# Reading substitutions in a nanobody against a DUF4253 protein

The target is a DUF4253 domain-containing protein from Gammaproteobacteria.

Target sequence: MGLDISFVACPRDDITEAGAFRKVNALLQWVNNNVMAVANCAYIPISKEDLEKLQGTLNQLTTDNCQELFPTQEGFFYGSTEYDEHYWEDVADVKAWVDETLAHFEFEENILFFSAWW

Starting nanobody, numbered sequentially along the chain: QVQLQESGGGLVQAGGSLRLSCTTSGRSFILLQLSWFRQAPGEEREFVGAINQFNGNTSYADSVKGRFTISRDNAKNTFYLQMNSLKTEDTAVYYCAALAVDTEGDVLEFFYYWGQGTQVTVSS

A model of the two together, with the target as the first chain:
């Protein structure tokens, strides 16, 4: 049990998992505030522009601004809200995924969805 | 292009069980999620539960956790809501819903599709 985040790619003839994150509640909060209110089990379309905005947010994070720009979110089963080494490991993981996705994902041929299940 | 048909509703005594079915049909679509909602008279439509098409994970509203179970039979294009330990407050019209990507045109689009609903009435 816990917050499961999936990015799901939908090419014309299949669906695939494009990314997965567990208990990265700051990412859930970011999508909720910057893209669309997130309901449990909902699929939210994520545009290239949305990912570029996320990339920009992640690239400017510091220990001084992270609580403003990429805040954690309290919730049962969402995981820790501490801004500790695990938070920064998660930030690094999300950033790496976003960079790779913006470099190689074919938005013209696919719909990318964000989905959070808790 | 996705059509949904519910069946299995009816009258049942409190404490009883009922299994609802939802059959999906159509062409040129990819299913992302199958879900159940319900609506009592004068109320807004309420999420009951969903099954993730990709990994089979399920999630339920707190009001039904432990009593309701969603399952799927891909061979029959049918997905189910098993309702156990029914209470009078479970009385509602139950709807299946599908989130699907339409693959007919050059541009992929996605839509929610809804069934017509099936009445479940739980008597005391």
């Amino acid at each position: 049990m816990g917050l499961d985040i999936s990015f799901v790619a939908c090419p014309r003839d299949d669906i695939t998992e494009a990314g997965a994150f567990r208990k990265v509640n700051a990412l859930l909060q970011w999508v909720n505030n910057n893209v669309m209110a997130v309901a449990n089990c909902a699929y939210i379309p994520i545009s290239k522009e949305d990912l570029e905005k996320l990339q920009g947010t992640l690239n400017q994070l510091t220990t001084d601004n992270c609580q403003e720009l990429f805040p954690t979110q309290e919730g049962f089963f969402y995981g820790s809200t501490e801004y500790d080494e695990h938070y920064w490991e998660d930030v690094a993981d999300v950033k790496a995924w976003v960079d790779e996705t913006l470099a190689h994902f074919e938005f013209e041929e696919n719909i990318l969805f964000f989905s959070a299940w808790w | 292009q996705v059509q949904l048909q519910e069946s299995g509703g009816g009258l049942v005594q409190a404490g009883g069980s009922l299994r609802l079915s939802c059959t999906t049909s159509g062409r040129s679509f990819i299913l992302l999620q199958l879900s159940w909602f319900r609506q009592a008279p004068g109320e807004e439509r309420e999420f009951v539960g969903a099954i993730n098409q990709f990994n089979g994970n399920t999630s339920y509203a707190d009001s039904v956790k432990g009593r309701f179970t969603i399952s799927r039979d891909n061979a029959k294009n049918t997905f189910y809501l098993q309702m156990n330990s029914l209470k009078t407050e479970d009385t509602a019209v139950y709807y299946c819903a599908a989130l699907a990507v339409d693959t007919e045109g050059d541009v992929l689009e996605f839509f929610y599709y809804w069934g017509q609903g099936t009445q479940v009435t739980v008597s005391s």

Every structure and binding effect here is computed, not measured.

## Step 1: F54S, S59T, L108Y

The starting nanobody is our reference, meaning the best design so far. These substitutions change its Phe54 and Ser59 in CDR2 and Leu108 in CDR3, whose contacts are unknown because it has no reliable placement on the target. Their predicted effect on binding, judged against the reference, is a reduction. The variant cannot be placed reliably either, so no contact explains the drop.

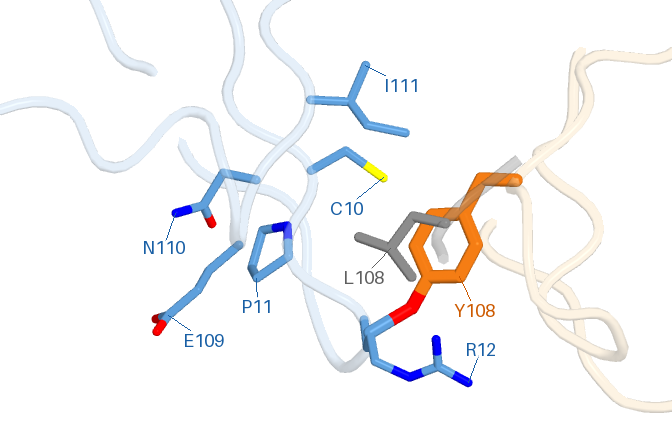
L108Y near target Pro11, Arg12 and Ile111, with the old side chain gray, the new one orange and target residues blue. These views use one predicted model apiece and draw its polar contacts as dashes; the text goes by what most predictions agree on, which may be fewer bonds.

## Step 2: Q33K, Q53W

Two binder glutamines with unknown partners change, Gln33 in CDR1 to a charged lysine and Gln53 in CDR2 to a bulky tryptophan. The way I see it, the pair is a predicted loss for binding. The docking stays uncertain, and I cannot separate their effects.

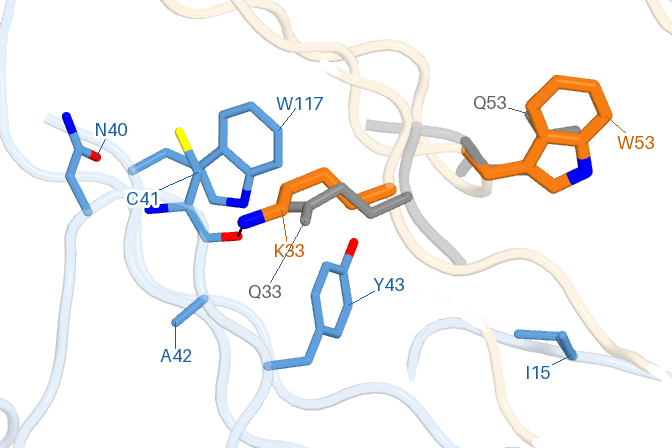
Q33K and Q53W, with target Ile15, Cys41, Tyr43 and Trp117.

## Step 3: F54V, S59Y, T103V

The binder's Phe54 and its CDR3 residue Thr103 become valines, and Ser59 becomes tyrosine, again with no known contacts to go on. Adding these substitutions is expected to make binding weaker. No dependable binding geometry emerges to show why.

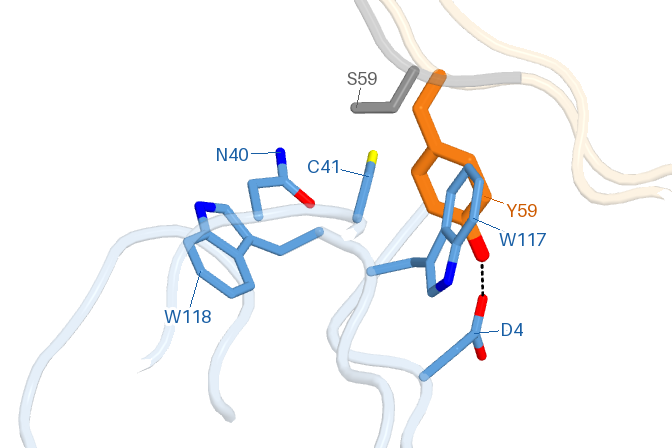
S59Y beside target Asn40, Cys41, Trp117 and Trp118.

## Step 4: A50W

Ala50 in the binder's CDR2, its surroundings undefined, trades a methyl group for a large indole. The modelled effect on binding, relative to the reference, is a reduction. There may be too little room for tryptophan, though without a trustworthy complex that is a guess.

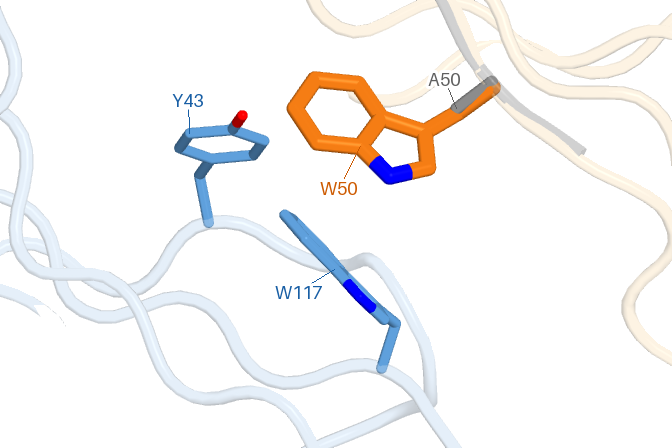
A50W near target Tyr43 and Trp117, with the old binder laid onto the new pose.

## Step 5: I30K

Ile30 in the binder's CDR1, also without assigned contacts, goes from hydrophobic to positively charged. As I read the prediction, I30K is a non-event for binding, and the reference stays. Since neither version docks convincingly, this says little about what the position prefers.

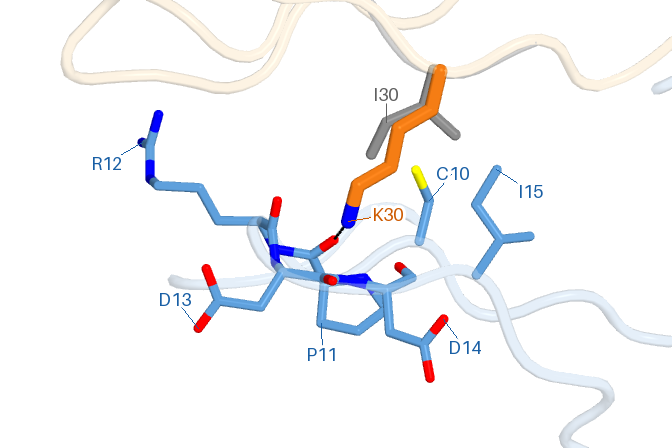
I30K beside the target stretch from Cys10 to Ile15.

## Step 6: L32W

Leu32, another CDR1 residue with unknown partners, becomes a much larger aromatic. Adding L32W to the binder is predicted to weaken binding. Excess bulk is a possible cause, but the placement is too uncertain to tell.

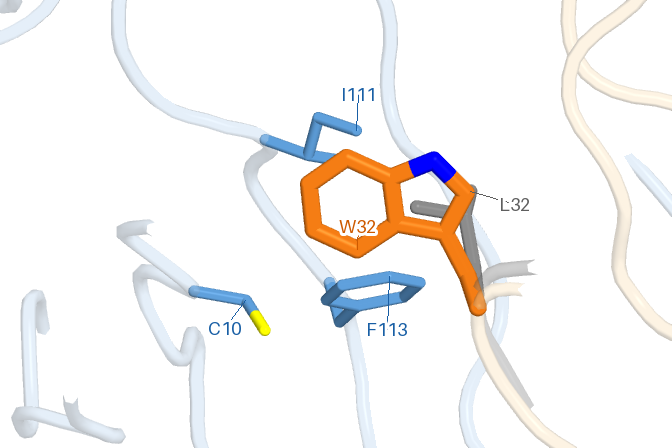
L32W near target Cys10, Ile111 and Phe113, with the old binder laid onto the new pose.

## Step 7: Q33M

The binder's Gln33, with no established contacts, swaps its polar amide for a thioether of similar reach. The computed effect on binding, judged against the reference, is an improvement.

The nanobody now takes up a well-defined position, with Met33 against target Cys41, Tyr43 and Trp117. A flexible, nonpolar side chain probably suits this patch of sulfur and aromatic rings better than glutamine or the lysine of step 2, both of which are costly to strip of water. Q33M is carried forward.

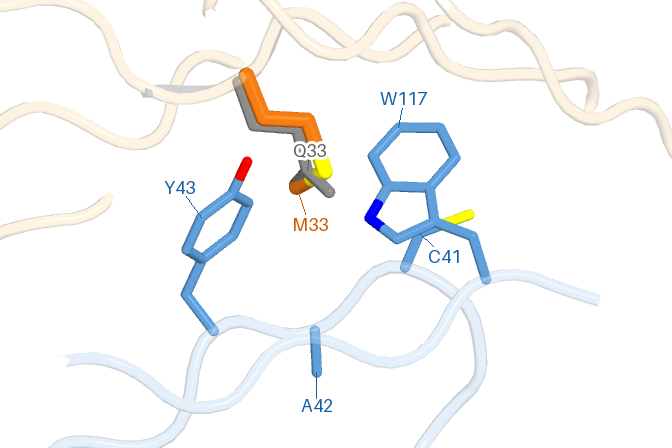
Q33M with target Cys41, Tyr43 and Trp117.

## Step 8: V101A, F110W

In the binder's CDR3, Val101 rests against target Cys10, Ile111 and Phe113, while Phe110 meets target Pro45 and Phe113. The way I see it, this pair is a large predicted loss for binding.

The defined binding geometry disappears. Alanine may leave a hydrophobic gap, or tryptophan may crowd the area around target Phe113. Neither is kept.

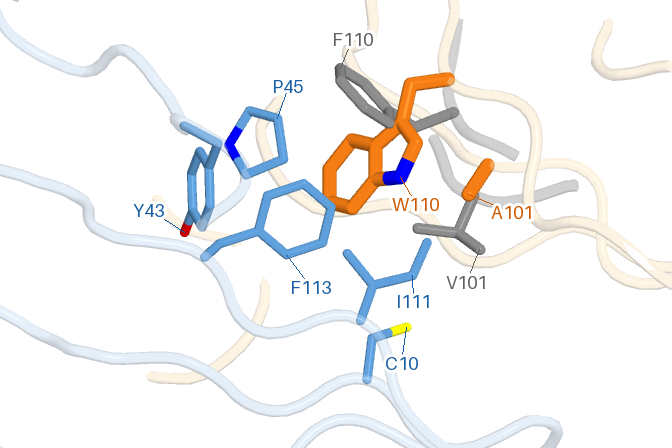
V101A and F110W near target Cys10, Pro45, Ile111 and Phe113, with the variant laid onto the earlier design's pose.

## Step 9: I30L, S59L, E109F

Binder Ile30 lies against target Cys10, Arg12, Asp13 and Asp14, and binder Glu109 just grazes target Ile111. Binder Ser59 touches target Trp117 and hydrogen-bonds to Asn40 and the Trp118 backbone. Together, these substitutions are expected to make binding far weaker.

The variant has no credible placement. Leucine cannot make the serine's hydrogen bonds, which may contribute, but the other two changes could matter as much.

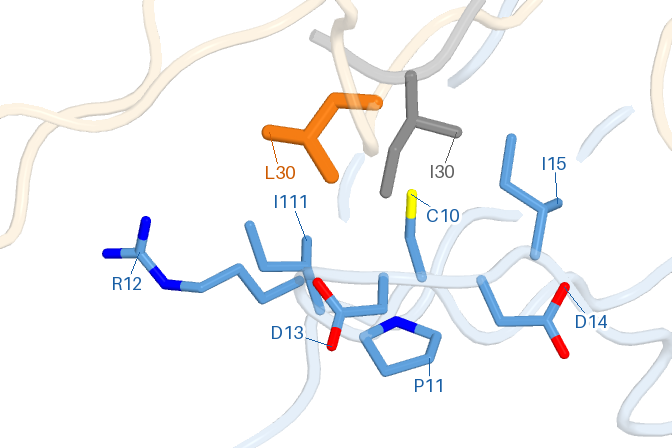
I30L with target Cys10, Arg12, Asp13 and Asp14.

## Step 10: I30V

Binder Ile30, on target Cys10 and the Arg12 to Asp14 loop segment, is shortened by one carbon. Against the reference, the predicted effect on binding is a reduction.

Val30 keeps target Cys10 and Asp13 and picks up Ile15, but loses Arg12 and Asp14. Binder Ala50 also parts from target Trp117. Valine probably covers too little of the loop, so isoleucine stays.

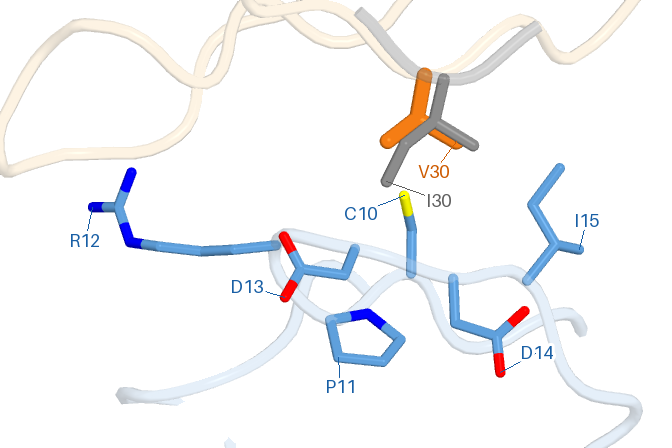
I30V alongside target residues Cys10 through Ile15.

## Step 11: T58F, S59Y, V101Y

Three binder residues become aromatic. Thr58 only brushes target Trp117, Ser59 hydrogen-bonds to target Asn40 and Trp118, and Val101 sits on target Cys10, Ile111 and Phe113. To my eye, the modelled result is a heavy loss for binding.

The complex is no longer well defined. Both variants that replace Val101 fare badly, hinting that its site suits a medium-sized side chain, although neither isolates that change.

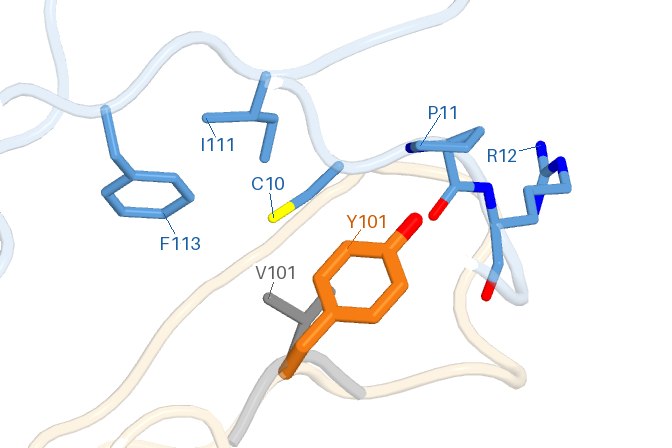
V101Y with target Cys10, Ile111 and Phe113.

## Step 12: N52V

Asn52 in the binder's CDR2 hydrogen-bonds to target Tyr43 and leans on Trp117. Adding N52V should, by prediction, make binding much weaker.

This substitution alone costs the nanobody its reliable placement. Valine cannot supply the side-chain hydrogen bond, and its branching next to the backbone may also distort the loop. Asn52 stays.

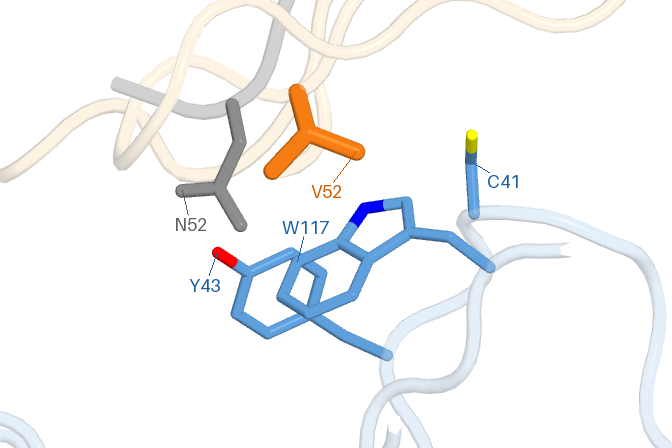
N52V near target Cys41, Tyr43 and Trp117.

## Step 13: S59Y, F110Y

Tyrosine replaces both binder Ser59, which engages target Asn40, Trp117 and Trp118, and binder Phe110, which contacts target Pro45 and Phe113. The computed effect on binding is about neutral, so the reference stands.

Tyr110 keeps the same partners. Tyr59 gives up the serine's hydrogen bonds and lies on target Asn40 and Cys41. Binder Met33 and Ala50 lose target Trp117, and Ala50 also loses Cys41. In return, binder Asn57 reaches Trp117, while target Tyr43 gains packing from binder Asn52 and a hydrogen bond from the Leu32 backbone. These shifts plausibly cancel out.

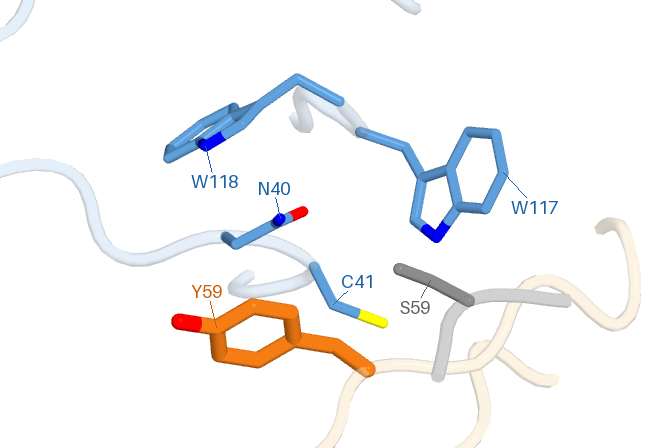
S59Y with target Asn40, Cys41, Trp117 and Trp118.

## Step 14: F54L, L99F, F110A

Binder Phe54 covers target Ile15, Thr16 and Glu17. In CDR3, Leu99 touches target Tyr43, and Phe110 touches target Pro45 and Phe113. The way I see it, this set is a predicted gain for binding.

Leu54 keeps the same partners, Phe99 spans target Tyr43 and Phe113, and Ala110 retains only Phe113. Binder Leu32 also gains target Ile15. A ring at position 99 may bridge the two target aromatics while alanine makes room for it, but no substitution can be credited alone. All three join the reference.

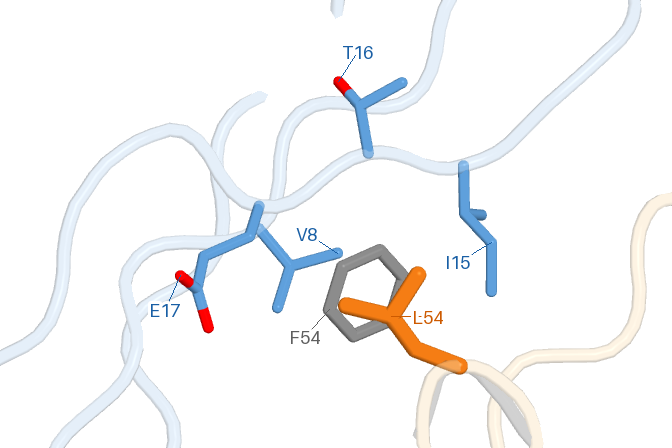
F54L beside target Ile15, Thr16 and Glu17.

## Step 15: I30Y, L32I

Binder Ile30 contacts target Cys10 and Arg12 through Asp14, while binder Leu32 sits among target Ile15, Tyr43 and Phe113. Adding this pair is expected to make binding tighter.

Tyr30 lies along target Cys10, Pro11, Asp13, Asp14 and Ile15, and hydrogen-bonds to the Pro11 backbone. Ile32 keeps the leucine's partners and adds Cys10. Elsewhere, binder Phe47 gains target Cys41 and binder Leu108 gains Pro11, while binder Leu54 loses target Thr16 and binder Val101 loses Ile111 and Phe113.

Tyrosine's broad ring and polar tip plausibly suit a loop with exposed backbone, though the reshaped residue 32 may share the credit. Both are carried forward.

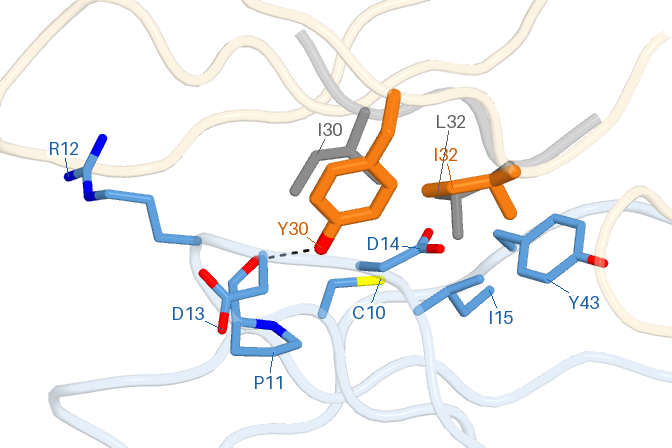
I30Y and L32I with target Cys10 through Ile15 and Tyr43.

## Step 16: I32V, A50S, T58L

Binder Ile32 nestles among target Cys10, Ile15, Tyr43 and Phe113. Binder Ala50 meets target Cys41 and Trp117, and binder Thr58 skims that same tryptophan. The predicted effect on binding, judged against the reference, is a large reduction.

No dependable complex remains. Valine may underfill its hydrophobic site, or serine may bury an unpaired hydroxyl, and a contribution from Leu58 cannot be excluded. None is kept.

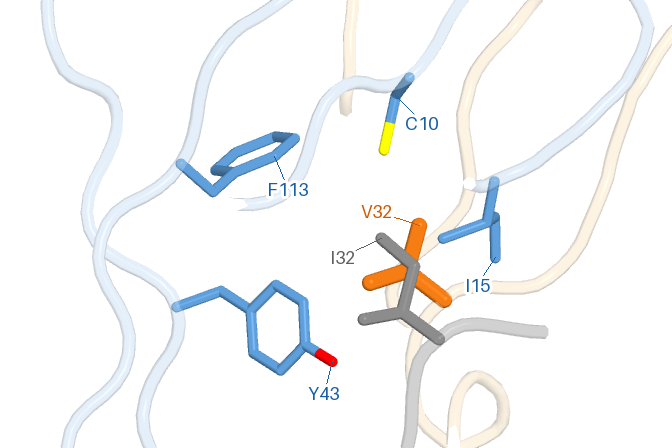
I32V among target Cys10, Ile15, Tyr43 and Phe113.

## What this target wants from a binder

The best design comes from step 15 and carries I30Y, L32I, Q33M, F54L, L99F and F110A. It is predicted to bind far better than the start, with a confidently modelled interface.

Final sequence: QVQLQESGGGLVQAGGSLRLSCTTSGRSFYLIMLSWFRQAPGEEREFVGAINQLNGNTSYADSVKGRFTISRDNAKNTFYLQMNSLKTEDTAVYYCAAFAVDTEGDVLEAFYYWGQGTQVTVSS

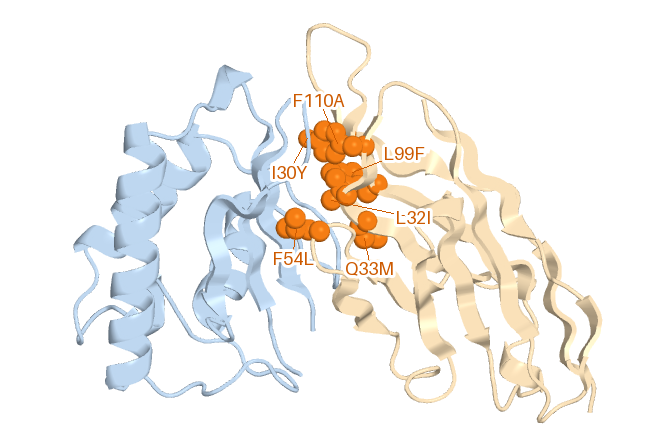
The whole final complex, with the target pale blue, the binder pale orange and side chains that differ from the start as orange spheres.

The predictions favor nonpolar coverage of target Tyr43, Phe113 and Trp117. On the binder, methionine at 33 has the clearest support. Isoleucine at 32 and phenylalanine at 99, with alanine at 110 and leucine at 54, are favored as parts of combinations. Near target Trp117, the models prefer a small Ala50 and a polar Asn52, while Ser59 supplies hydrogen bonds that other contacts may be able to replace.

Along target Cys10 to Ile15, they favor a large side chain that can hydrogen-bond at binder position 30, with Val101 retained against Cys10. Target Arg12 is held by backbone hydrogen bonds from binder Thr103, Gly105 and Asp106, with Leu108 alongside.

The predictions argue against valine at binder position 30 or 52 and, at least in the starting sequence, tryptophan at 32 or 50. Shrinking Ile32 or resizing Val101 also looks risky, though that evidence comes only from combined substitutions.